Mutating a minibinder against an integrase domain protein

The target is an integrase domain protein, also annotated as a SAM domain protein, from Ktedonobacter. Its binding site spans a helical face rich in arginine and lysine, an extended strand, and a second group of helices bearing nonpolar side chains.

Target sequence: MVSGSDDPPIFQEFRNALGTHDPKTVTAYLVTMRDFVTWLAAQPGGTPFHPTLLTETAVSGYMDSLQRSGRAPRTRSKALSGLRRFCQWAVDEGYLRRNPARAMERPTVVAVAPTELSDQQRFVLKQLVERYGSRRFAAIFALGYWAGTTDQ

The starting binder has 82 residues, forming a short strand and three helices: RDEFVYDLDDDDDYEDFMIYVEDILDSVDNGEELTEDILRALIAFYVTFKERNPDPEELSPAGRELERRLKAAIRAALAEQQ

Predicted complex (target, then binder):
């Protein structure tokens, strides 16, 4: 259970702004930001937390620390997503001029591999092709749209 | 080189992938272009989302908004290929 009473006060403003995101996504963003603030507090000049401490150096340093501690690429991708969202919110609210996490490269492109599409999944894809189809989408549909591991 | 694979039949992988999808949708809202691989990922999520949520009238407000964003992003990407 994540406690909100230990959070920097600004996290409540952030949480309130996320009304359109899935609650599990919001929770994941807050877990990331709490971990980031904890890590930042151990760095020179990293406490007390204020959005102006969100620099490209701080973001890249945190992401590097996750990699060095052996965190999986999926976990690091989740962390980056949370940082990107928080930093974008901070830009929108005027705390930051630009998003320091935007240029960070995500870990390798995600492949999704259901073994076979269900009849309902095939129906939905057919509707997309019929309604919005293009030569590019038809190629995705016809040539195997669910890549498993693509860099074998 | 290194890729990781989400199994959308697994609930934990589905939920982790949803976070990735919402980040993609936020990036699109900020003007980033969709690559073919990212479009494929959005479509994979969309069809799985529809299977998991067969009655659209039972979607939560967040679920309805997510569906709206997904359809809009996919539609826009497909229209740019015309």
């Amino acid at each position: 259970m994540v406690s909100g009473s230990d959070d920097p006060p600004i996290f409540q403003e952030f949480r309130n702004a996320l009304g359109t995101h899935d609650p599990k996504t919001v929770t994941a963003y807050l877990v990331t930001m709490r971990d980031f603030v904890t890590w930042l507090a151990a760095q020179p000049g990293g406490t007390p937390f204020h959005p102006t401490l969100l620099t490209e150096t701080a973001v890249s340093g945190y992401m590097d620390s996750l990699q060095r501690s052996g965190r999986a690429p999926r976990t690091r991708s989740k962390a980056l997503s949370g940082l990107r969202r928080f930093c974008q919110w901070a830009v929108d609210e005027g705390y930051l001029r630009r998003n320091p996490a935007r240029a960070m490269e995500r870990p390798t492109v995600v492949a999704v591999a259901p073994t076979e599409l269900s009849d309902q999944q095939r129906f939905v894809l057919k509707q997309l092709v019929e309604r919005y189809g293009s030569r590019r989408f038809a190629a995705i549909f016809a040539l195997g749209y669910w890549a498993g591991t693509t860099d074998q | 080189r290194d890729e990781f694979v989400y199994d959308l039949d697994d609930d934990d992988d589905y939920e982790d992938f949803m976070i990735y999808v919402e980040d993609i949708l936020d990036s699109v809202d900020n003007g980033e272009e969709l690559t073919e691989d990212i479009l494929r990922a959005l479509i994979a999520f969309y069809v799985t989302f529809k299977e998991r949520n067969p009655d659209p009238e039972e979607l939560s407000p967040a679920g309805r908004e997510l569906e709206r964003r997904l359809k809009a992003a996919i539609r826009a990407a497909l229209a740019e290929q015309q």

All structures and binding effects here come from computer models and are not experimental findings. Each mutant is made from the best design so far and compared with it, and every mutation is in the binder.

Q: R69, in helix 3, only grazes target H21. Is R69→E likely to hurt the interaction?

A: Yes, binding is predicted to weaken, and the mutation is dropped. E69 finds no lasting partner, and binder I43 loses target F137. The local contacts do not explain the decline.

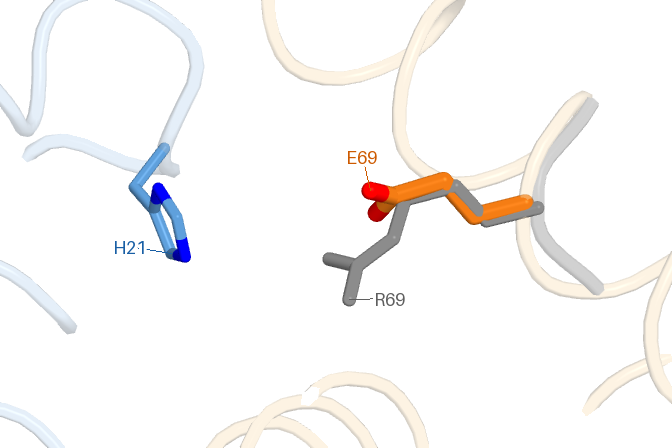
R69→E beside target H21, with the old side chain gray, the new one orange and target residues blue. Each close-up shows one of several predicted models, with close polar atoms joined by dashes; the description keeps to bonds found in a majority of the models.

Q: Strand residue E3 rests on target T108, while F17 in helix 1 has no lasting target contact. Predict the consequence of E3→V with F17→S.

A: Predicted engagement hardly changes, and neither is kept. V3 still meets target T108 and S17 stays unengaged, suggesting that neither original side chain is essential here.

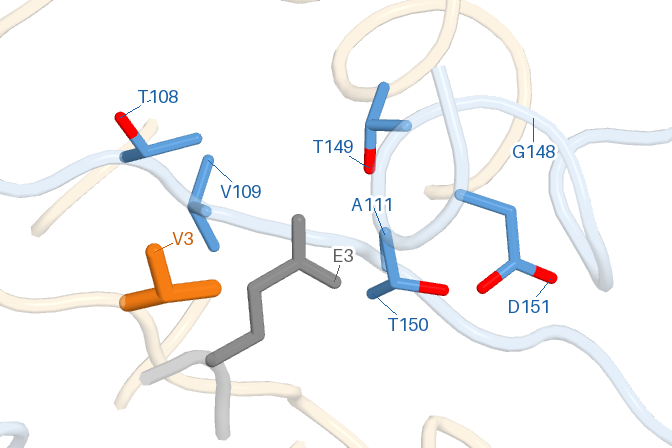
E3→V with target T108, V109, A111 and G148 to D151.

Q: E22, in helix 1, touches target H21 and T25 and hydrogen bonds to the backbone of target D22. Would E22→Q give a stronger or weaker binder?

A: Neither, by prediction, so E22 stays. Q22 hydrogen bonds to target T25, apparently trading one polar contact for a comparable one.

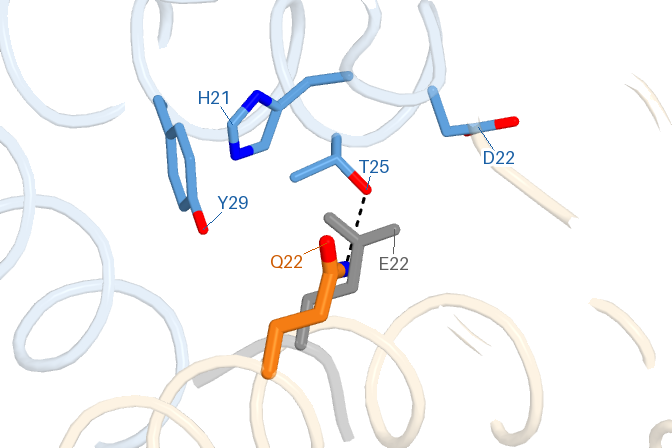
E22→Q with target H21, D22, T25 and Y29.

Q: Loop residue E32 brushes target R102. How does E32→D affect the bound state?

A: The modelled bound state is about as stable, and the mutation is left out. D32 forms a salt bridge with target R102, but water may compete too well for this ion pair to add much.

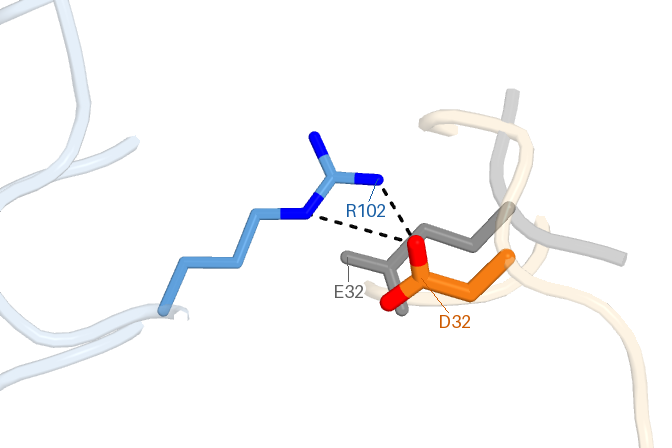
E32→D beside target R102.

Q: Q82, the binder's last residue, skims target Y132, G133 and S134. Is Q82→E likely to hurt?

A: No, the predicted interaction stays about the same, and Q82 remains. E82 makes no lasting contact, so this tail position probably contributes little.

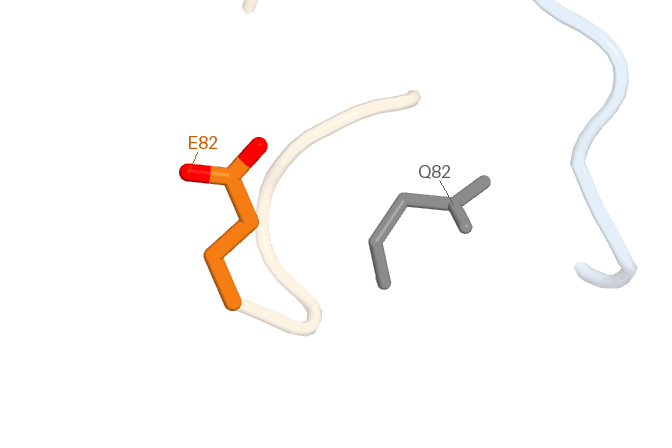
Q82→E, with the old binder overlaid on the new pose and no target residue near enough to draw.

Q: S27, in helix 1, hydrogen bonds to target R102 and R106. What should S27→D do to engagement?

A: Little change is predicted, and serine stays. D27 forms salt bridges with target R84 and R106, which may simply replace what the hydrogen bonds provided.

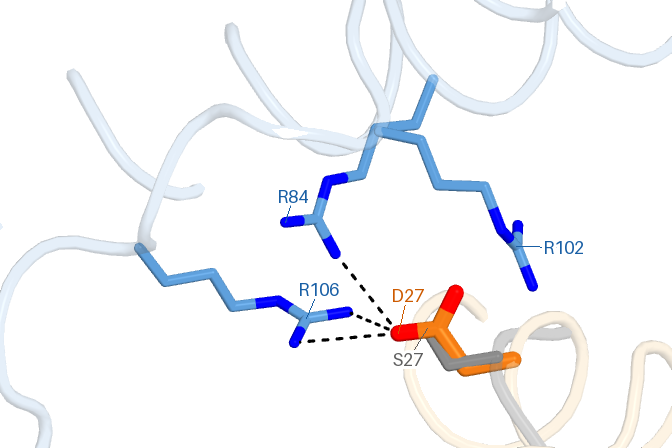
S27→D among target R84, R102 and R106.

Q: E22 still lies against target H21, T25 and the backbone of D22. Would E22→L make binding stronger or weaker?

A: Stronger, the model predicts, and this becomes the best design so far. L22 only lightly contacts target T25 and Y29, and several neighboring contacts disappear, so the gain is hard to explain. Since glutamine made no difference, nonpolar character may matter more than losing the charge.

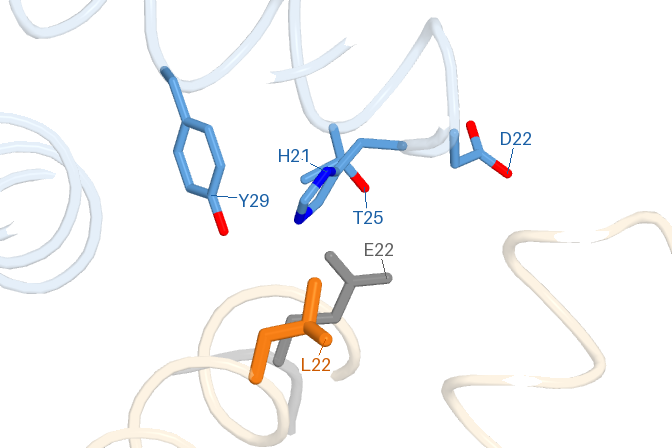
E22→L with target H21, D22, T25 and Y29.

Q: Q81, at the end of helix 3, leans on target F137. How would you characterize the impact of Q81→M?

A: The predicted bound state is stabilized, and M81 is carried forward. It lies against target R136, whose hydrocarbon stem may suit a flexible nonpolar partner. Far away, binder F4 also gains a backbone hydrogen bond with target T108.

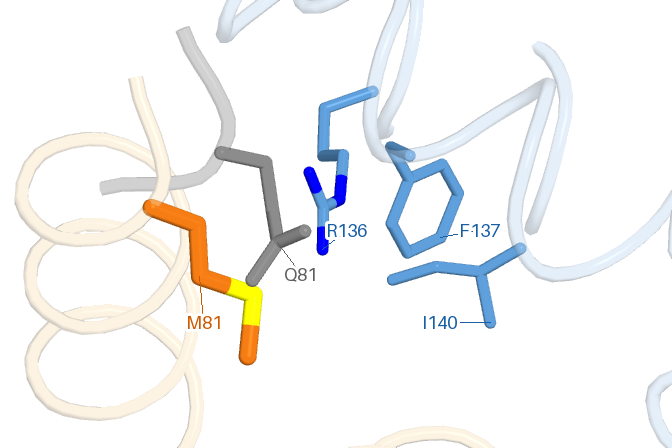
Q81→M with target R136, F137 and I140.

Q: Strand residue V5 touches target A111 and has a backbone hydrogen bond to target R74. Is V5→I likely to hurt?

A: Yes, predicted binding is far worse, and valine stays. The model cannot place the mutant reliably, so its contacts are unknown. The space beside the target's strand may be too tight for even an extra methyl group.

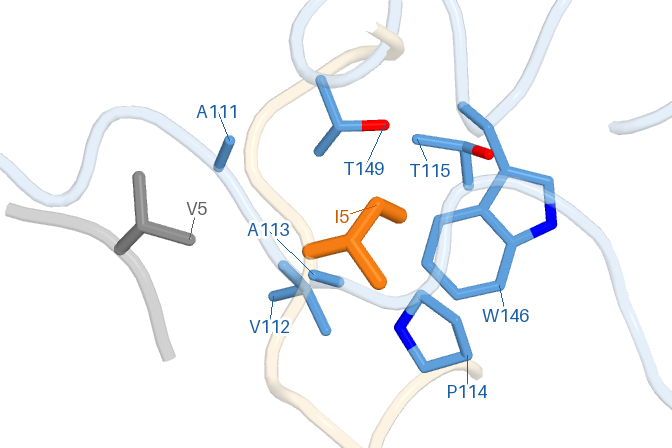
V5→I overlaid on the earlier pose, with target A111 to T115, W146 and T149.

Q: N30, in helix 1, grazes target Q88 and R102. E51, in helix 2, hydrogen bonds to target S118 and Q121 and touches Q120. Predict the consequence of N30→F with E51→A.

A: Engagement is predicted to weaken, and the pair is rejected. F30 settles against target Q88 and R102, while A51 loses the hydrogen bonds and just brushes target Q120 and Q121. This mutant alone cannot show which mutation is responsible.

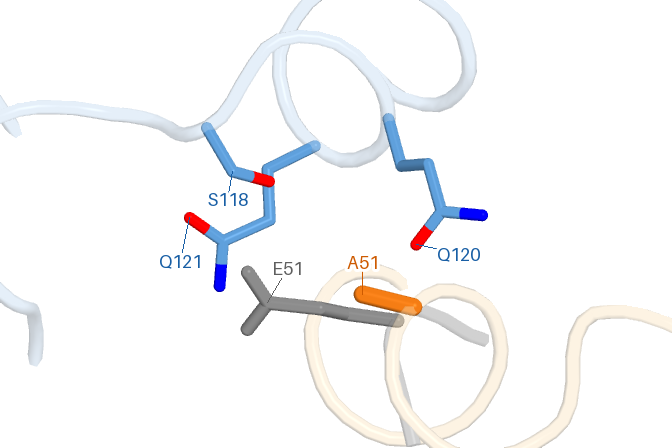
E51→A with target S118, Q120 and Q121.

Q: L22 lightly contacts target T25 and Y29. Would L22→F give a stronger or weaker binder?

A: A weaker one is predicted, so leucine stays. F22 presses against target H21 and T25, but binder D2 loses its links to target R76, P107 and T108. A rigid ring may be too bulky here, disturbing the fit elsewhere.

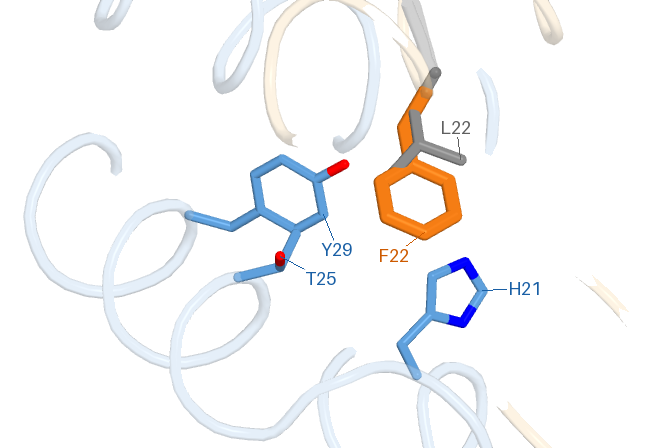
L22→F with target H21, T25 and Y29.

Q: I19, in helix 1, touches target K78. A62, in helix 3, touches target H21 and shares a backbone hydrogen bond with target T20. How do I19→L and A62→Y affect the bound state?

A: They are predicted to destabilize it, and both are dropped. L19 adds target T25, A28 and Y29, while Y62 meets target H21 and D22 but loses the backbone bond. That loss could outweigh the added contact, though neither mutation is isolated.

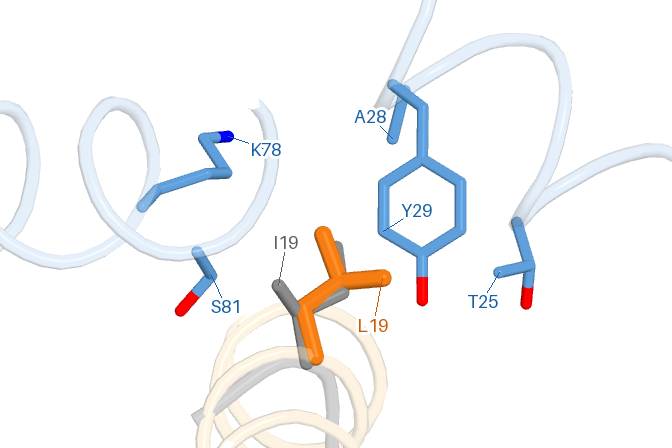
I19→L with target T25, A28, Y29, K78 and S81.

Q: D16, in helix 1, touches target R74 and forms a salt bridge with target K78, while N30 grazes target Q88 and R102. Are D16→P and N30→R likely to hurt?

A: Yes, severely in the prediction, and neither is kept. R30 gains a salt bridge with target D92, while P16 touches target K78 without pairing charges. Proline also disrupts helices, making it a plausible but unproven culprit.

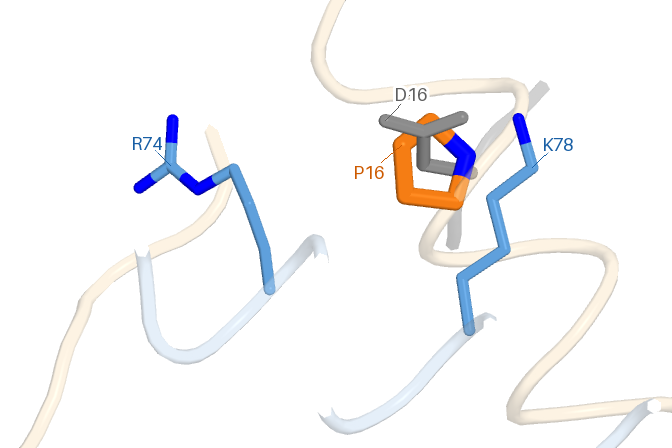
D16→P with target R74 and K78.

Q: Y20, in helix 1, lies against target R106 and V109. Predict the consequence of Y20→R.

A: Weaker engagement is expected, and tyrosine stays. R20 reaches the same partners but puts a positive charge beside target R106, so repulsion is a likely cost.

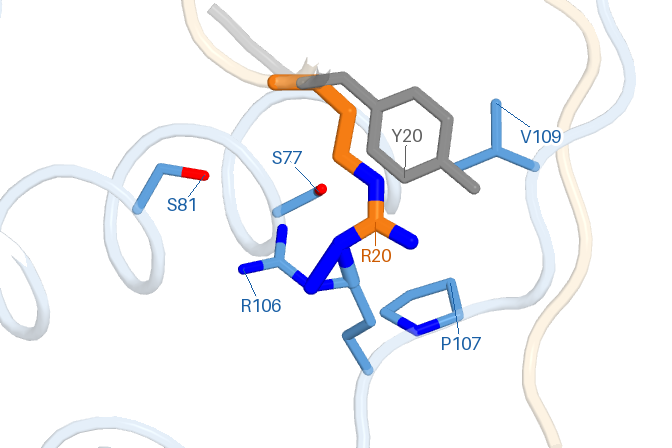
Y20→R with target S77, S81, R106, P107 and V109.

Q: V47, in helix 2, nestles against target Q121, V124 and L125. Would V47→H make binding stronger or weaker?

A: Weaker, by prediction, so it is discarded. H47 meets target W146 instead, the binder shifts, and binder I43 loses target F137. A polar ring probably fits this largely nonpolar patch poorly.

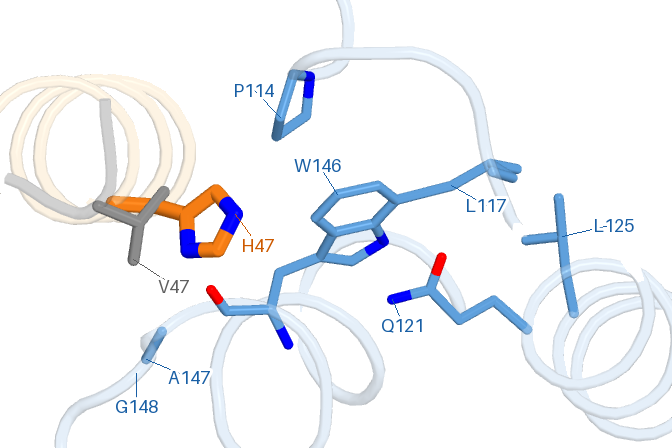
V47→H with target residues including L117, Q121, L125 and W146.

Q: V5 contacts target R74 and A111, and D16 contacts target R74 and pairs with K78. What is the impact of V5→F with D16→S?

A: The modelled bound state is greatly destabilized, with no trustworthy placement, and both are dropped. Crowding at position 5 would fit the isoleucine result, but removing the acid at 16 may contribute too.

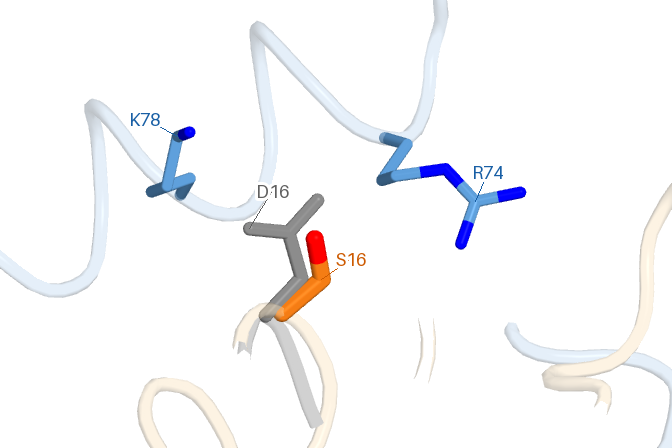
D16→S overlaid on the earlier pose, with target R74 and K78.

Q: Loop residue L8 touches target V112 and shares a backbone hydrogen bond with target A113. Is L8→F likely to hurt?

A: Yes, predicted binding falls sharply, and leucine stays. No dependable complex emerges, so it is only an inference that the ring crowds the end of the paired strands.

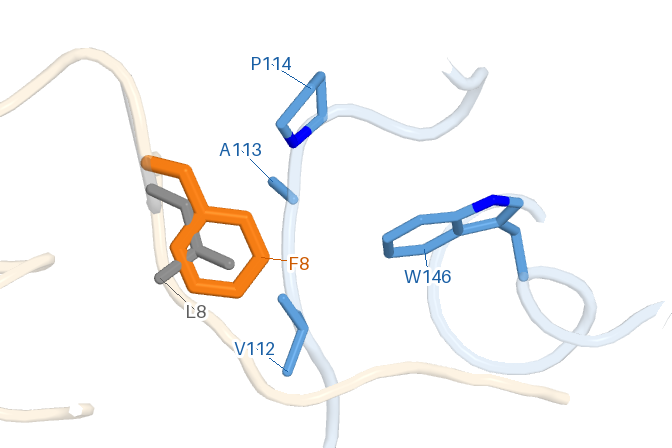
L8→F overlaid on the earlier pose, with target V112, A113, P114 and W146.

Q: Strand residue F4 touches target P73, R74, S77 and P107 to V109, with backbone hydrogen bonds to T108 and V110. V47 meets target Q121, V124 and L125. Predict the consequence of F4→I with V47→I.

A: Stronger engagement is predicted, and both are carried forward. I4 gives up side-chain contact with target S77 and T108 but keeps the backbone bonds, and I47 retains valine's partners. Isoleucine favors strands and may also fill the patch at 47 better, but the credit cannot be divided.

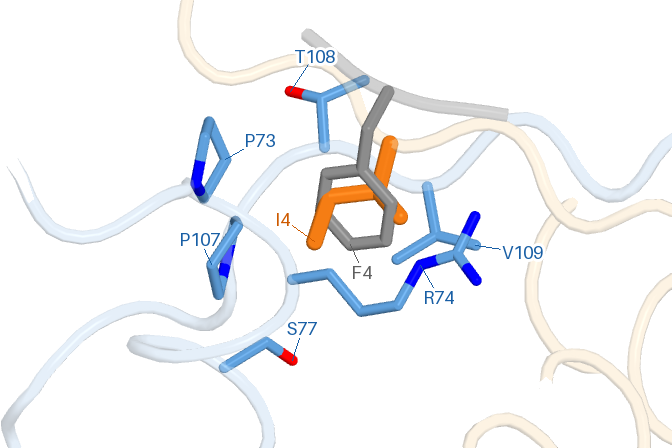
F4→I with target P73, R74, S77 and P107 to V109.

Q: E51 hydrogen bonds to target S118 and Q121. Would E51→A alone give a stronger or weaker binder?

A: A stronger one is predicted, and it is kept. A51 sits against target Q120 and Q121, and the binder's strand changes register, with D2 and I4 now bonding to the backbone of target V109. A small, helix-favoring side chain may allow a closer fit. This casts suspicion on N30→F in the earlier pair, although the background differed.

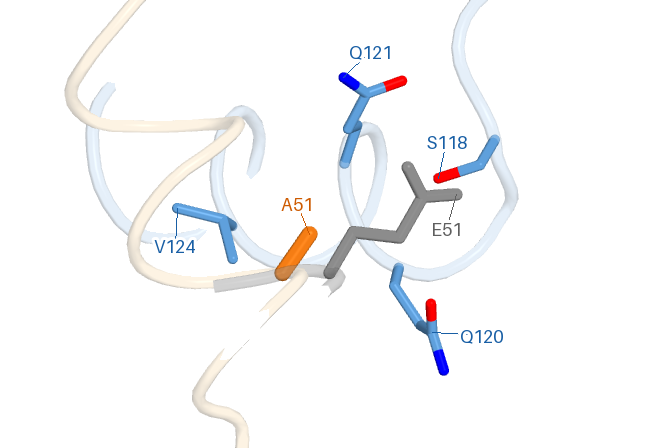
E51→A with target S118, Q120, Q121 and V124.

That last mutant is the best overall, combining F4→I, E22→L, V47→I, E51→A and Q81→M. Its interface is modelled with confidence, and it is predicted to bind far better than the start.

Final sequence: RDEIVYDLDDDDDYEDFMIYVLDILDSVDNGEELTEDILRALIAFYITFKARNPDPEELSPAGRELERRLKAAIRAALAEMQ

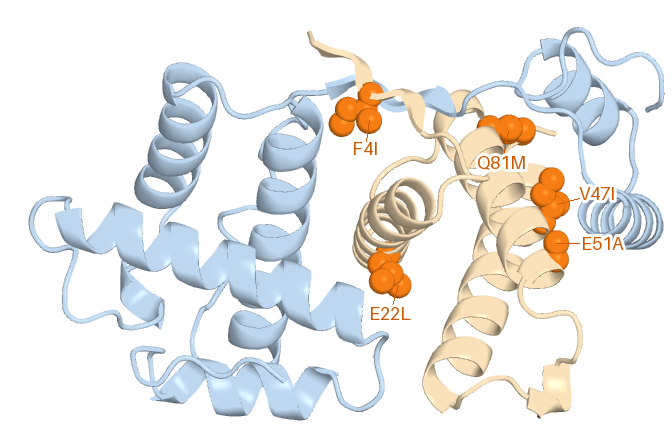
The final complex, with the target pale blue, the binder pale orange and the mutated side chains as orange spheres.

The predictions favor a binder whose D2, I4 and Y6 pair backbone to backbone with the target's strand between V109 and A113. Modest nonpolar side chains suit this region: isoleucine at binder position 4, valine at 5 and leucine at 8. Enlarging either of the last two is best avoided.

Along helix 1, binder D13, D16, D23 and D26 complement target R74, K78, R84, R85 and R106, although none was mutated alone, and added salt bridges at 27 or 32 bring no predicted gain. The models prefer tyrosine to arginine at binder position 20, and leucine to a polar or aromatic residue at 22. They also disfavor proline at 16 with arginine at 30, and glutamate at 69.

Finally, binder I43, Y46, I47 and L78 cover the target's nonpolar patch of V124, L125, L128, Y132, F137, F141 and W146. Here the predictions favor an aliphatic side chain over histidine at binder position 47, with a small alanine at 51 and methionine at 81.